Mutating an antibody Fv against a clostridial anti-sigma factor antagonist

The target is an anti-sigma factor antagonist from Clostridia: MRLLHKKIGNTLVIRPEGELDMSVAEPFRQGVDQLLEQHPGCDLCLDLEAVSFIDSSGLGVILGRYKKLSATRLKMSICSPRPPVKRILELSGVMRIMPVYDSLEQLAQM

The starting Fv, numbered sequentially along each chain, is: VH: QVQLVQSGAEVKKPGSSVKVSCKASGYSITYFGTHWVRQAPGQGLEWIGYIWPELGMTEYNQKFKDKATITADESTNTAYMELSSLRSEDTAVYYCARLDIDNSYWGQGTLVTVSS VL: DIQMTQSPSTLSASVGDRVTITCSASSSSGLLHWYQQKPGKAPKLLIYTASKLQSGVPARFSGSGSGTEFTLTISSLQPDDFATYYCHQWDINGNTFGQGTKVEVK

Co-folded model of the target and the binder:
Amino acid sequence: MRLLHKKIGNTLVIRPEGELDMSVAEPFRQGVDQLLEQHPGCDLCLDLEAVSFIDSSGLGVILGRYKKLSATRLKMSICSPRPPVKRILELSGVMRIMPVYDSLEQLAQM
Amino acid sequence: QVQLVQSGAEVKKPGSSVKVSCKASGYSITYFGTHWVRQAPGQGLEWIGYIWPELGMTEYNQKFKDKATITADESTNTAYMELSSLRSEDTAVYYCARLDIDNSYWGQGTLVTVSS
Amino acid sequence: DIQMTQSPSTLSASVGDRVTITCSASSSSGLLHWYQQKPGKAPKLLIYTASKLQSGVPARFSGSGSGTEFTLTISSLQPDDFATYYCHQWDINGNTFGQGTKVEVK
């Protein structure tokens, strides 16, 4: 799976599109891991602006990448979640684990 | 197609232990939480805890922290729950479940009876 | 440690009645679900994220509420609806079920 990506400072920003569910979980997991290998030592931000839905498989991918980055003392954040997705992140407890920014501009000001 | 199949009923004496298995098919337990929930005769549902192997997470209800041990064998796609120091009040049906934010999948339940 | 309290504990009703069950949570965090359970069977998910109807669940079931107060409504009780109902709070650090509400024949 090809993912749109760019760097802002030492942060790799990856932008998935569509629904983050069981049908795309494994390709997305592999794609993010490949990009992280190509950019060693970078923090990760998932830009969820183009993501319309997440389920437990999507949460698992997000949290699994968080655990992977934490093992090498790198940080993970989320930016631009749409309101329905942001509500899921808030109520599930993900926002207590990693920063969630309203916009990519907010990330860039850090 | 998602299916959870549990090991059969157990009759145990007080002070012993029991290990209940939960074999998943149609998905990998690596990528989801496998939950354990008990229901004593005539009583409500009590959440015991879960394991989510990819996240390295094992979480317990405080009530069961010293009673239950939840593990997973990813190579056989099977989760386990071991209950120690069994007492008569541990008599219940024990369910394993995958509890998604938009769906749920339950095993058939395992009756554990603790009697002298 | 989250507490979930349902009201009432038992409800006697007739076919055709409007049934309302409430759930009060000690914390506003967590995804709220409603389950139905019949004797000898595993629970069945009816409502997820407070108000979303699970596929295959009749439209007479609805959920509402936010924060710490939630309601399950059955608009016109049917014979198949005599069962026990549980609210459930899903969170990455732990889950909790309410004590249950038994809906029985009047």

All structures and binding outcomes here are computed predictions, with nothing measured experimentally.

The first candidate has serine in place of heavy-chain Gly26, which grazes target Met22, and proline in place of light-chain Leu31, which packs on target Leu91 and Ser92. What the pair produces is much weaker predicted binding. No reliable pose emerges; proline may distort the loop, though neither mutation is tested alone.

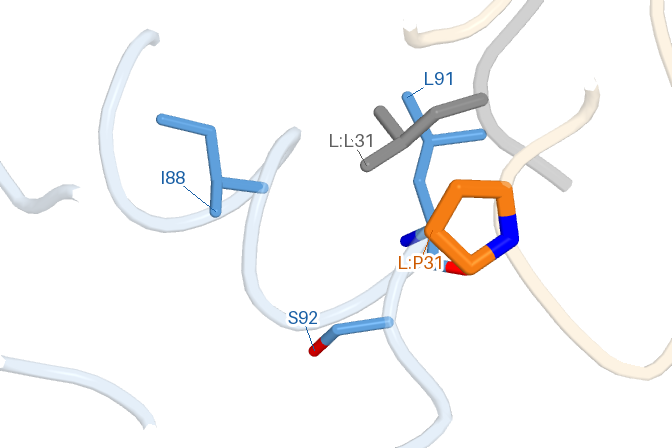
Light-chain Leu31 to proline near target Ile88, Leu91 and Ser92, with the old side chain gray, the new orange and target residues blue. Throughout, dashed lines are the polar contacts of just the one model drawn; some don't hold up in repeat predictions, and the text doesn't count them.

Next comes aspartate in place of light-chain Ser51, which has no steady contact, and leucine in place of light-chain Ile92, which touches target Leu63 and Gly93 and hydrogen-bonds backbone to backbone with target Ser92. Under these mutations, predicted affinity goes up, and both enter the running best. Leucine keeps those contacts and adds packing on target Ser92 and Val94. Since Asp51 stays off the interface, a better hydrophobic fit is the likelier explanation.

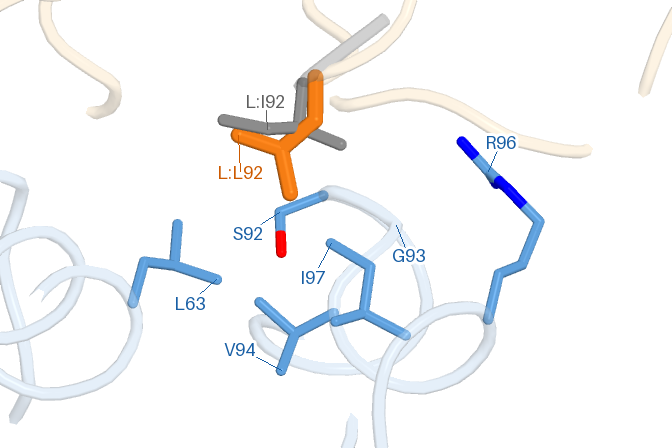
Light-chain Ile92 to leucine, with target Leu63, Ser92, Gly93 and Val94.

Tyrosine in place of light-chain Ser28 comes with phenylalanine in place of light-chain Gly30. The serine brushes target Leu91, and the glycine shares a backbone hydrogen bond with it. These mutations yield a far looser predicted binder, with no convincing pose. The rings may crowd a loop that lies close against the target.

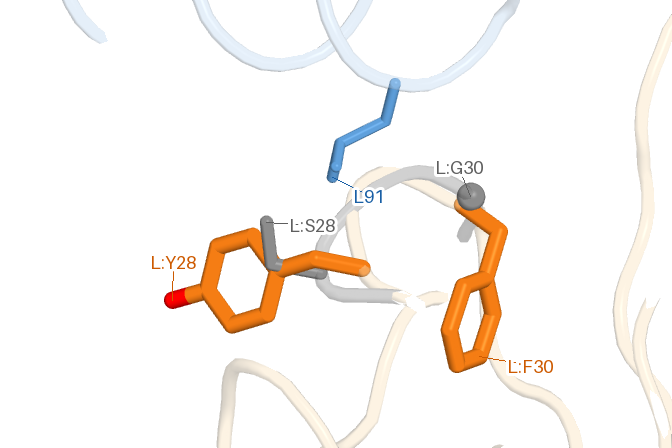
Light-chain Gly30 to phenylalanine and Ser28 to tyrosine, beside target Leu91.

Another candidate puts glutamate in place of light-chain Leu31, against target Leu91 and Ser92, and tyrosine in place of light-chain Asp91, which forms a salt bridge with target Arg96. This sequence is predicted to bind much more loosely, and its placement is uncertain. Putting charge on a hydrophobic patch or removing the salt bridge could each be responsible.

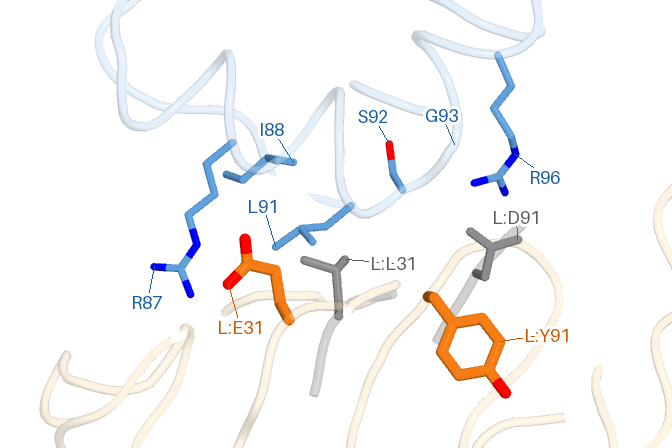
Light-chain Leu31 to glutamate and Asp91 to tyrosine, near target Leu91, Ser92 and Arg96.

Now take leucine in place of light-chain Gly30, the backbone partner of target Leu91, and lysine in place of light-chain Trp90, which lies on target Leu59 and Ser92. If we introduce these, we see far looser modelled binding, without a trustworthy pose. Lysine probably substitutes poorly for a broad ring, and leucine may not fit where glycine did.

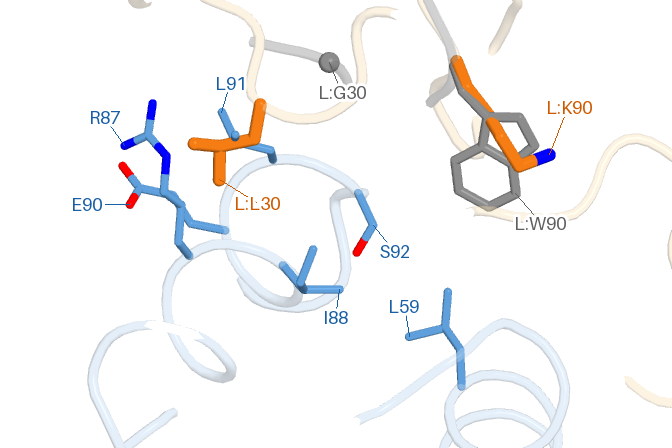
Light-chain Gly30 to leucine and Trp90 to lysine, overlaid on the earlier pose, with target Leu59, Leu91 and Ser92.

Serine in place of heavy-chain Tyr31, which rests on target Arg29, is paired with phenylalanine in place of light-chain Leu92, which fits against target Leu63 and Ser92 through Val94. The result is much weaker predicted binding. The serine makes no steady contact, while phenylalanine keeps the backbone bond but trades target Val94 for Ile97. Lost tyrosine packing or an oversized ring might explain it.

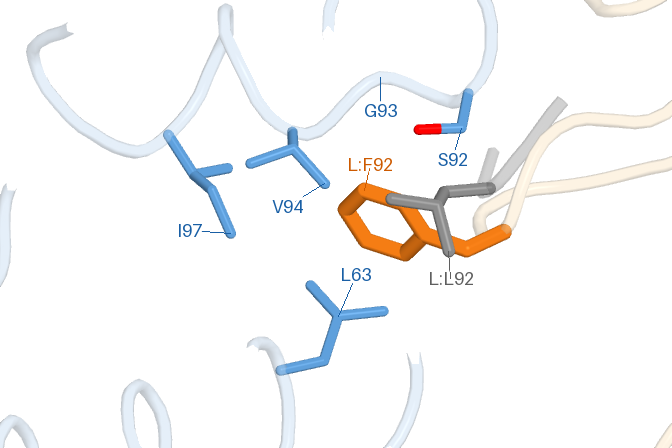
Light-chain Leu92 to phenylalanine, with target Leu63, Val94 and Ile97.

The next candidate has leucine in place of heavy-chain Asp100, which touches target Ser56, and aspartate in place of light-chain Ser29, which skims target Leu91 and Arg96. Predicted affinity goes down sharply. Leucine still meets Ser56, and the new aspartate gains a salt bridge with Arg96, so the contacts do not explain the drop.

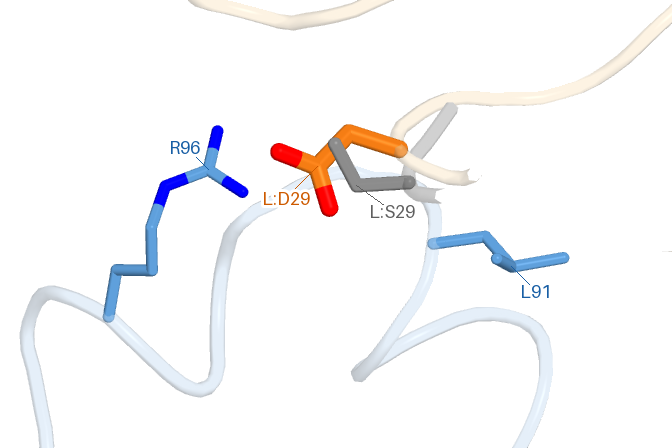
Light-chain Ser29 to aspartate, near target Leu91 and Arg96.

Tyrosine in place of light-chain Leu31, on target Leu91 and Ser92, accompanies leucine in place of light-chain Asn93, which just reaches target Arg96. Together they yield a much looser predicted binder, with no settled pose. Proline, glutamate and tyrosine at position 31 now share this outcome, suggesting a need for leucine's shape, although each came with another mutation.

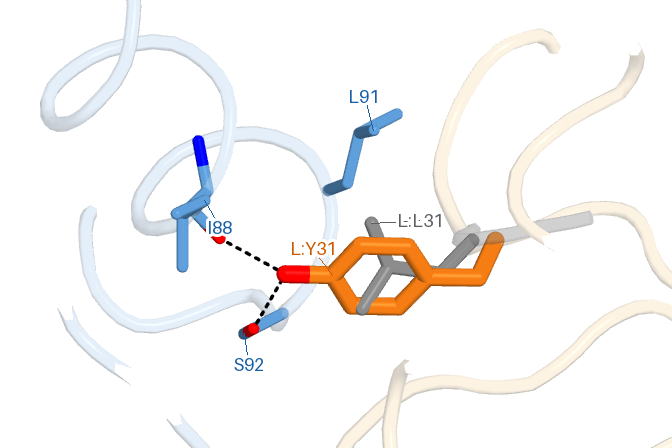
Light-chain Leu31 to tyrosine, with target Ile88, Leu91 and Ser92.

Then we have alanine in place of heavy-chain Gly56, which grazes target Lys67, and glutamate in place of light-chain Gly30, beside target Leu91. The sequence is predicted to bind far more loosely and cannot be placed reliably. Aromatic, aliphatic and acidic replacements of Gly30 fare alike, so the loop may need glycine's small size or backbone freedom.

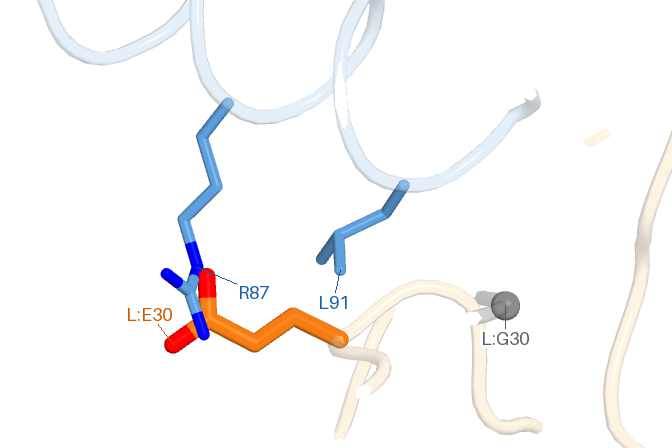
Light-chain Gly30 to glutamate, overlaid on the earlier pose, near target Arg87 and Leu91.

Consider aspartate in place of heavy-chain Phe32, now only brushing target Ser57, and arginine in place of heavy-chain Asp102, which sits near the like charge of target Asp55. With these we see tighter predicted binding, and both join the running best. Asp32 hydrogen-bonds to target Ser56 and Ser57, while Arg102 forms a salt bridge with target Glu19 and packs on Phe53. Some contacts are lost elsewhere, but polar pairing and turning repulsion into attraction plausibly outweigh them.

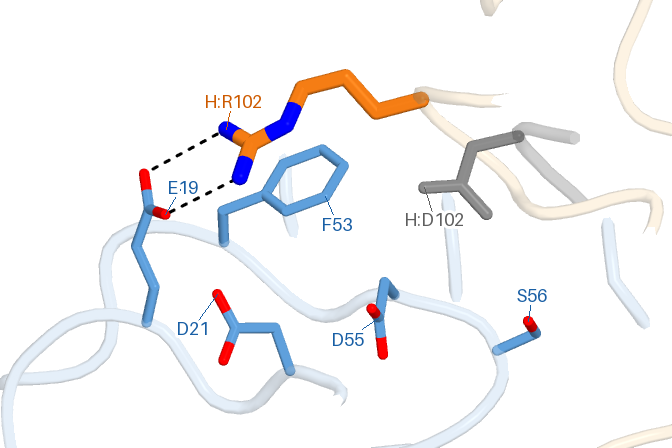
Heavy-chain Asp102 to arginine, with target Glu19, Asp21, Phe53 and Asp55.

Glycine in place of heavy-chain Leu55 comes with glutamate in place of heavy-chain Gly56. The leucine packs on target Leu63 and makes a backbone hydrogen bond to Lys67, which the glycine grazes. What this produces is essentially unaltered predicted binding, so the running best stands. Both positions end up with little or no contact, but heavy-chain Trp52 picks up target Leu63, perhaps compensating.

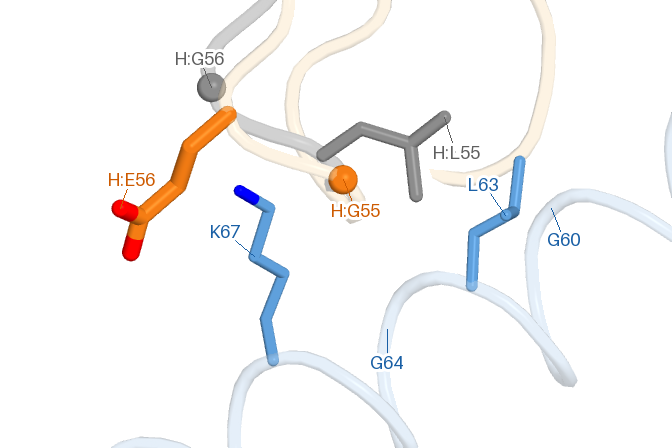
Heavy-chain Leu55 to glycine and Gly56 to glutamate, near target Leu63 and Lys67.

Asparagine in place of heavy-chain Leu99 and tryptophan in place of heavy-chain Tyr105 alter light contacts with target Ser56 and Met22, respectively. Under these mutations, predicted affinity goes down. Tryptophan does pack on Met22, but heavy-chain Ile101 and light-chain Trp90 both leave target Leu59, suggesting that the gain costs better packing elsewhere.

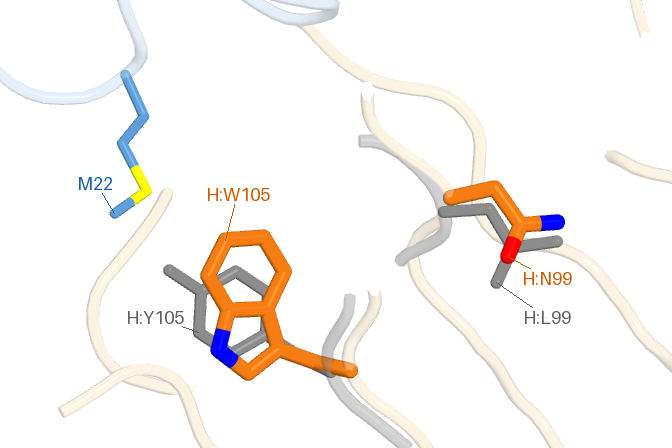
Heavy-chain Tyr105 to tryptophan and Leu99 to asparagine, with target Met22.

Another candidate has arginine in place of heavy-chain Tyr31 and alanine in place of heavy-chain Gly33. The tyrosine now packs on target Ala25, Glu26, Arg29 and Val61, hydrogen-bonding to Glu26 and Arg29; the glycine has no steady contact. The pair yields a tighter predicted binder, the new running best. Arg31 forms a salt bridge with target Glu26, despite lying near Arg29. Heavy-chain Glu54 also pairs with target Arg29, and heavy-chain Arg102 with target Asp21. These charge pairs may explain the gain, or Ala33, still off the interface, may steady the loop.

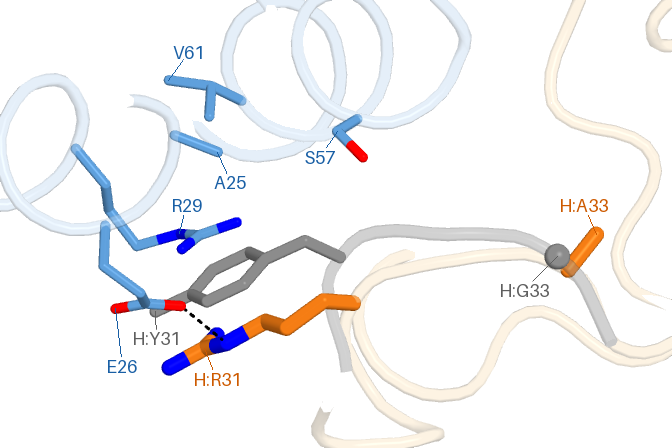
Heavy-chain Tyr31 to arginine and Gly33 to alanine, near target Glu26 and Arg29.

Serine in place of heavy-chain Arg31, the partner of target Glu26, accompanies alanine in place of heavy-chain Leu55, on target Leu63. This sequence is predicted to bind about as tightly, and is not carried forward. Serine touches target Met22, and alanine still reaches Leu63. The Glu26 salt bridge therefore looks dispensable, and serine's acceptability here casts suspicion on light-chain Phe92 in the earlier pairing, albeit in a different background.

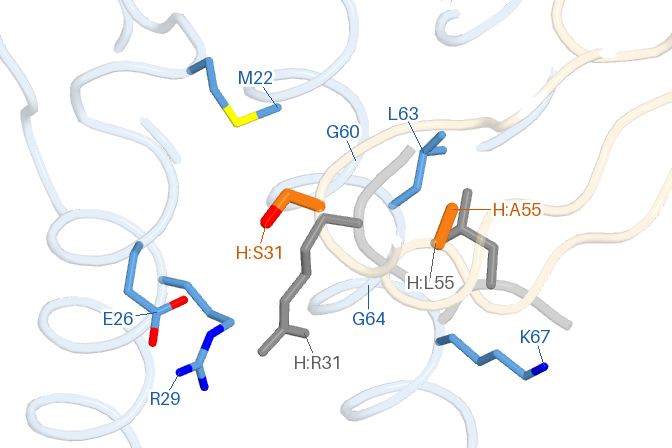
Heavy-chain Leu55 to alanine and Arg31 to serine, with target Met22, Glu26 and Leu63.

Now take lysine in place of heavy-chain Arg102, which engages target Glu19, Asp21 and Phe53, and leucine in place of light-chain Ser28, which brushes target Leu91. We see steady predicted binding, and the running best stays. Lysine keeps Glu19 and Phe53, suggesting that either long, basic side chain serves. Leucine makes no lasting contact, and light-chain Gly30 loses its backbone bond, so that bond alone probably does not explain the glycine's apparent importance.

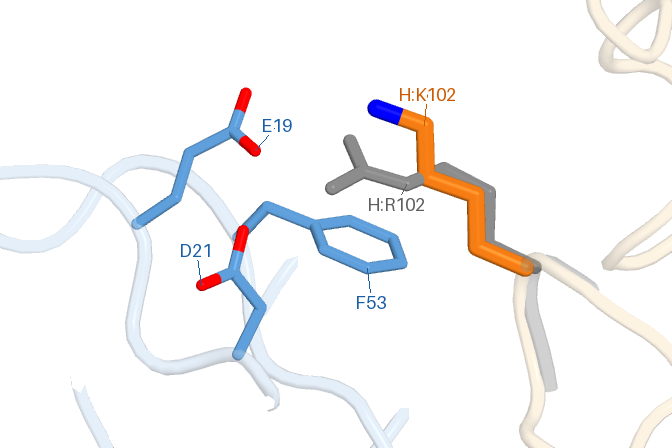
Heavy-chain Arg102 to lysine, with target Glu19, Asp21 and Phe53.

Asparagine in place of heavy-chain Asp32, which hydrogen-bonds to target Ser56, comes with tyrosine in place of heavy-chain Ile101, on target Asp55. The result is practically unaltered predicted binding, and neither is kept. Tyrosine spreads onto target Ser56, Leu59 and Ile88, but asparagine loses the hydrogen bond and light-chain Trp90 leaves Leu59. Gains and losses may cancel.

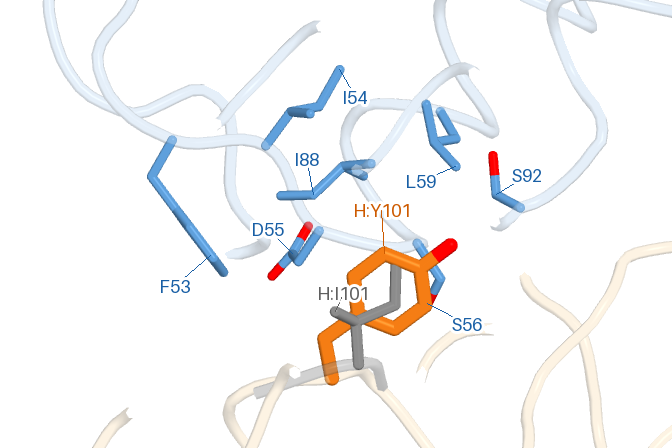
Heavy-chain Ile101 to tyrosine, with target Asp55, Ser56, Leu59 and Ile88.

The best design overall carries heavy-chain Arg31, Asp32, Ala33 and Arg102 with light-chain Asp51 and Leu92. It has a confidently modelled interface and is predicted to bind far better than the start: VH: QVQLVQSGAEVKKPGSSVKVSCKASGYSITRDATHWVRQAPGQGLEWIGYIWPELGMTEYNQKFKDKATITADESTNTAYMELSSLRSEDTAVYYCARLDIRNSYWGQGTLVTVSS VL: DIQMTQSPSTLSASVGDRVTITCSASSSSGLLHWYQQKPGKAPKLLIYTADKLQSGVPARFSGSGSGTEFTLTISSLQPDDFATYYCHQWDLNGNTFGQGTKVEVK

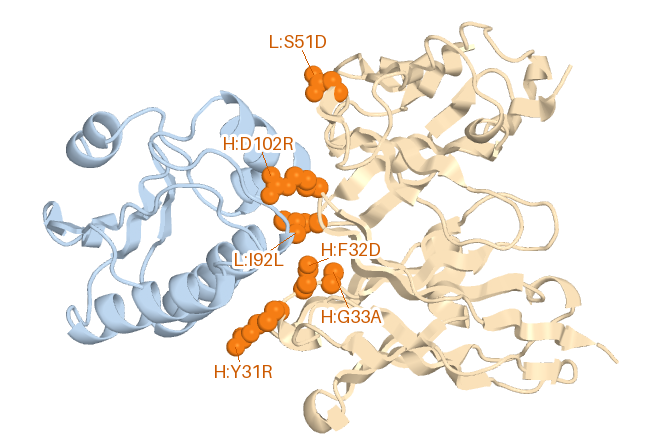
The final complex, with the target pale blue, the binder pale orange and mutated side chains as orange spheres.

The predictions favor a close hydrophobic fit around target Leu59, Leu63 and Ile88 to Val94, supplied by light-chain Leu31, Trp90 and Leu92, with glycine at light-chain 30 and light-chain Asp91 facing target Arg96. On the heavy chain, they favor arginine or lysine at 102 for the acidic patch around target Glu19, and polar partners such as Asp32 and Asp100 for target Ser56. Heavy-chain Glu54 pairs with target Arg29 and Arg65, while heavy-chain positions 31 and 55 look forgiving. With mutations always paired, individual roles remain inferences, but the things to avoid appear to be replacing light-chain Gly30 or Leu31, enlarging light-chain Leu92, keeping an acid at heavy-chain 102, and adding contacts at the expense of existing packing.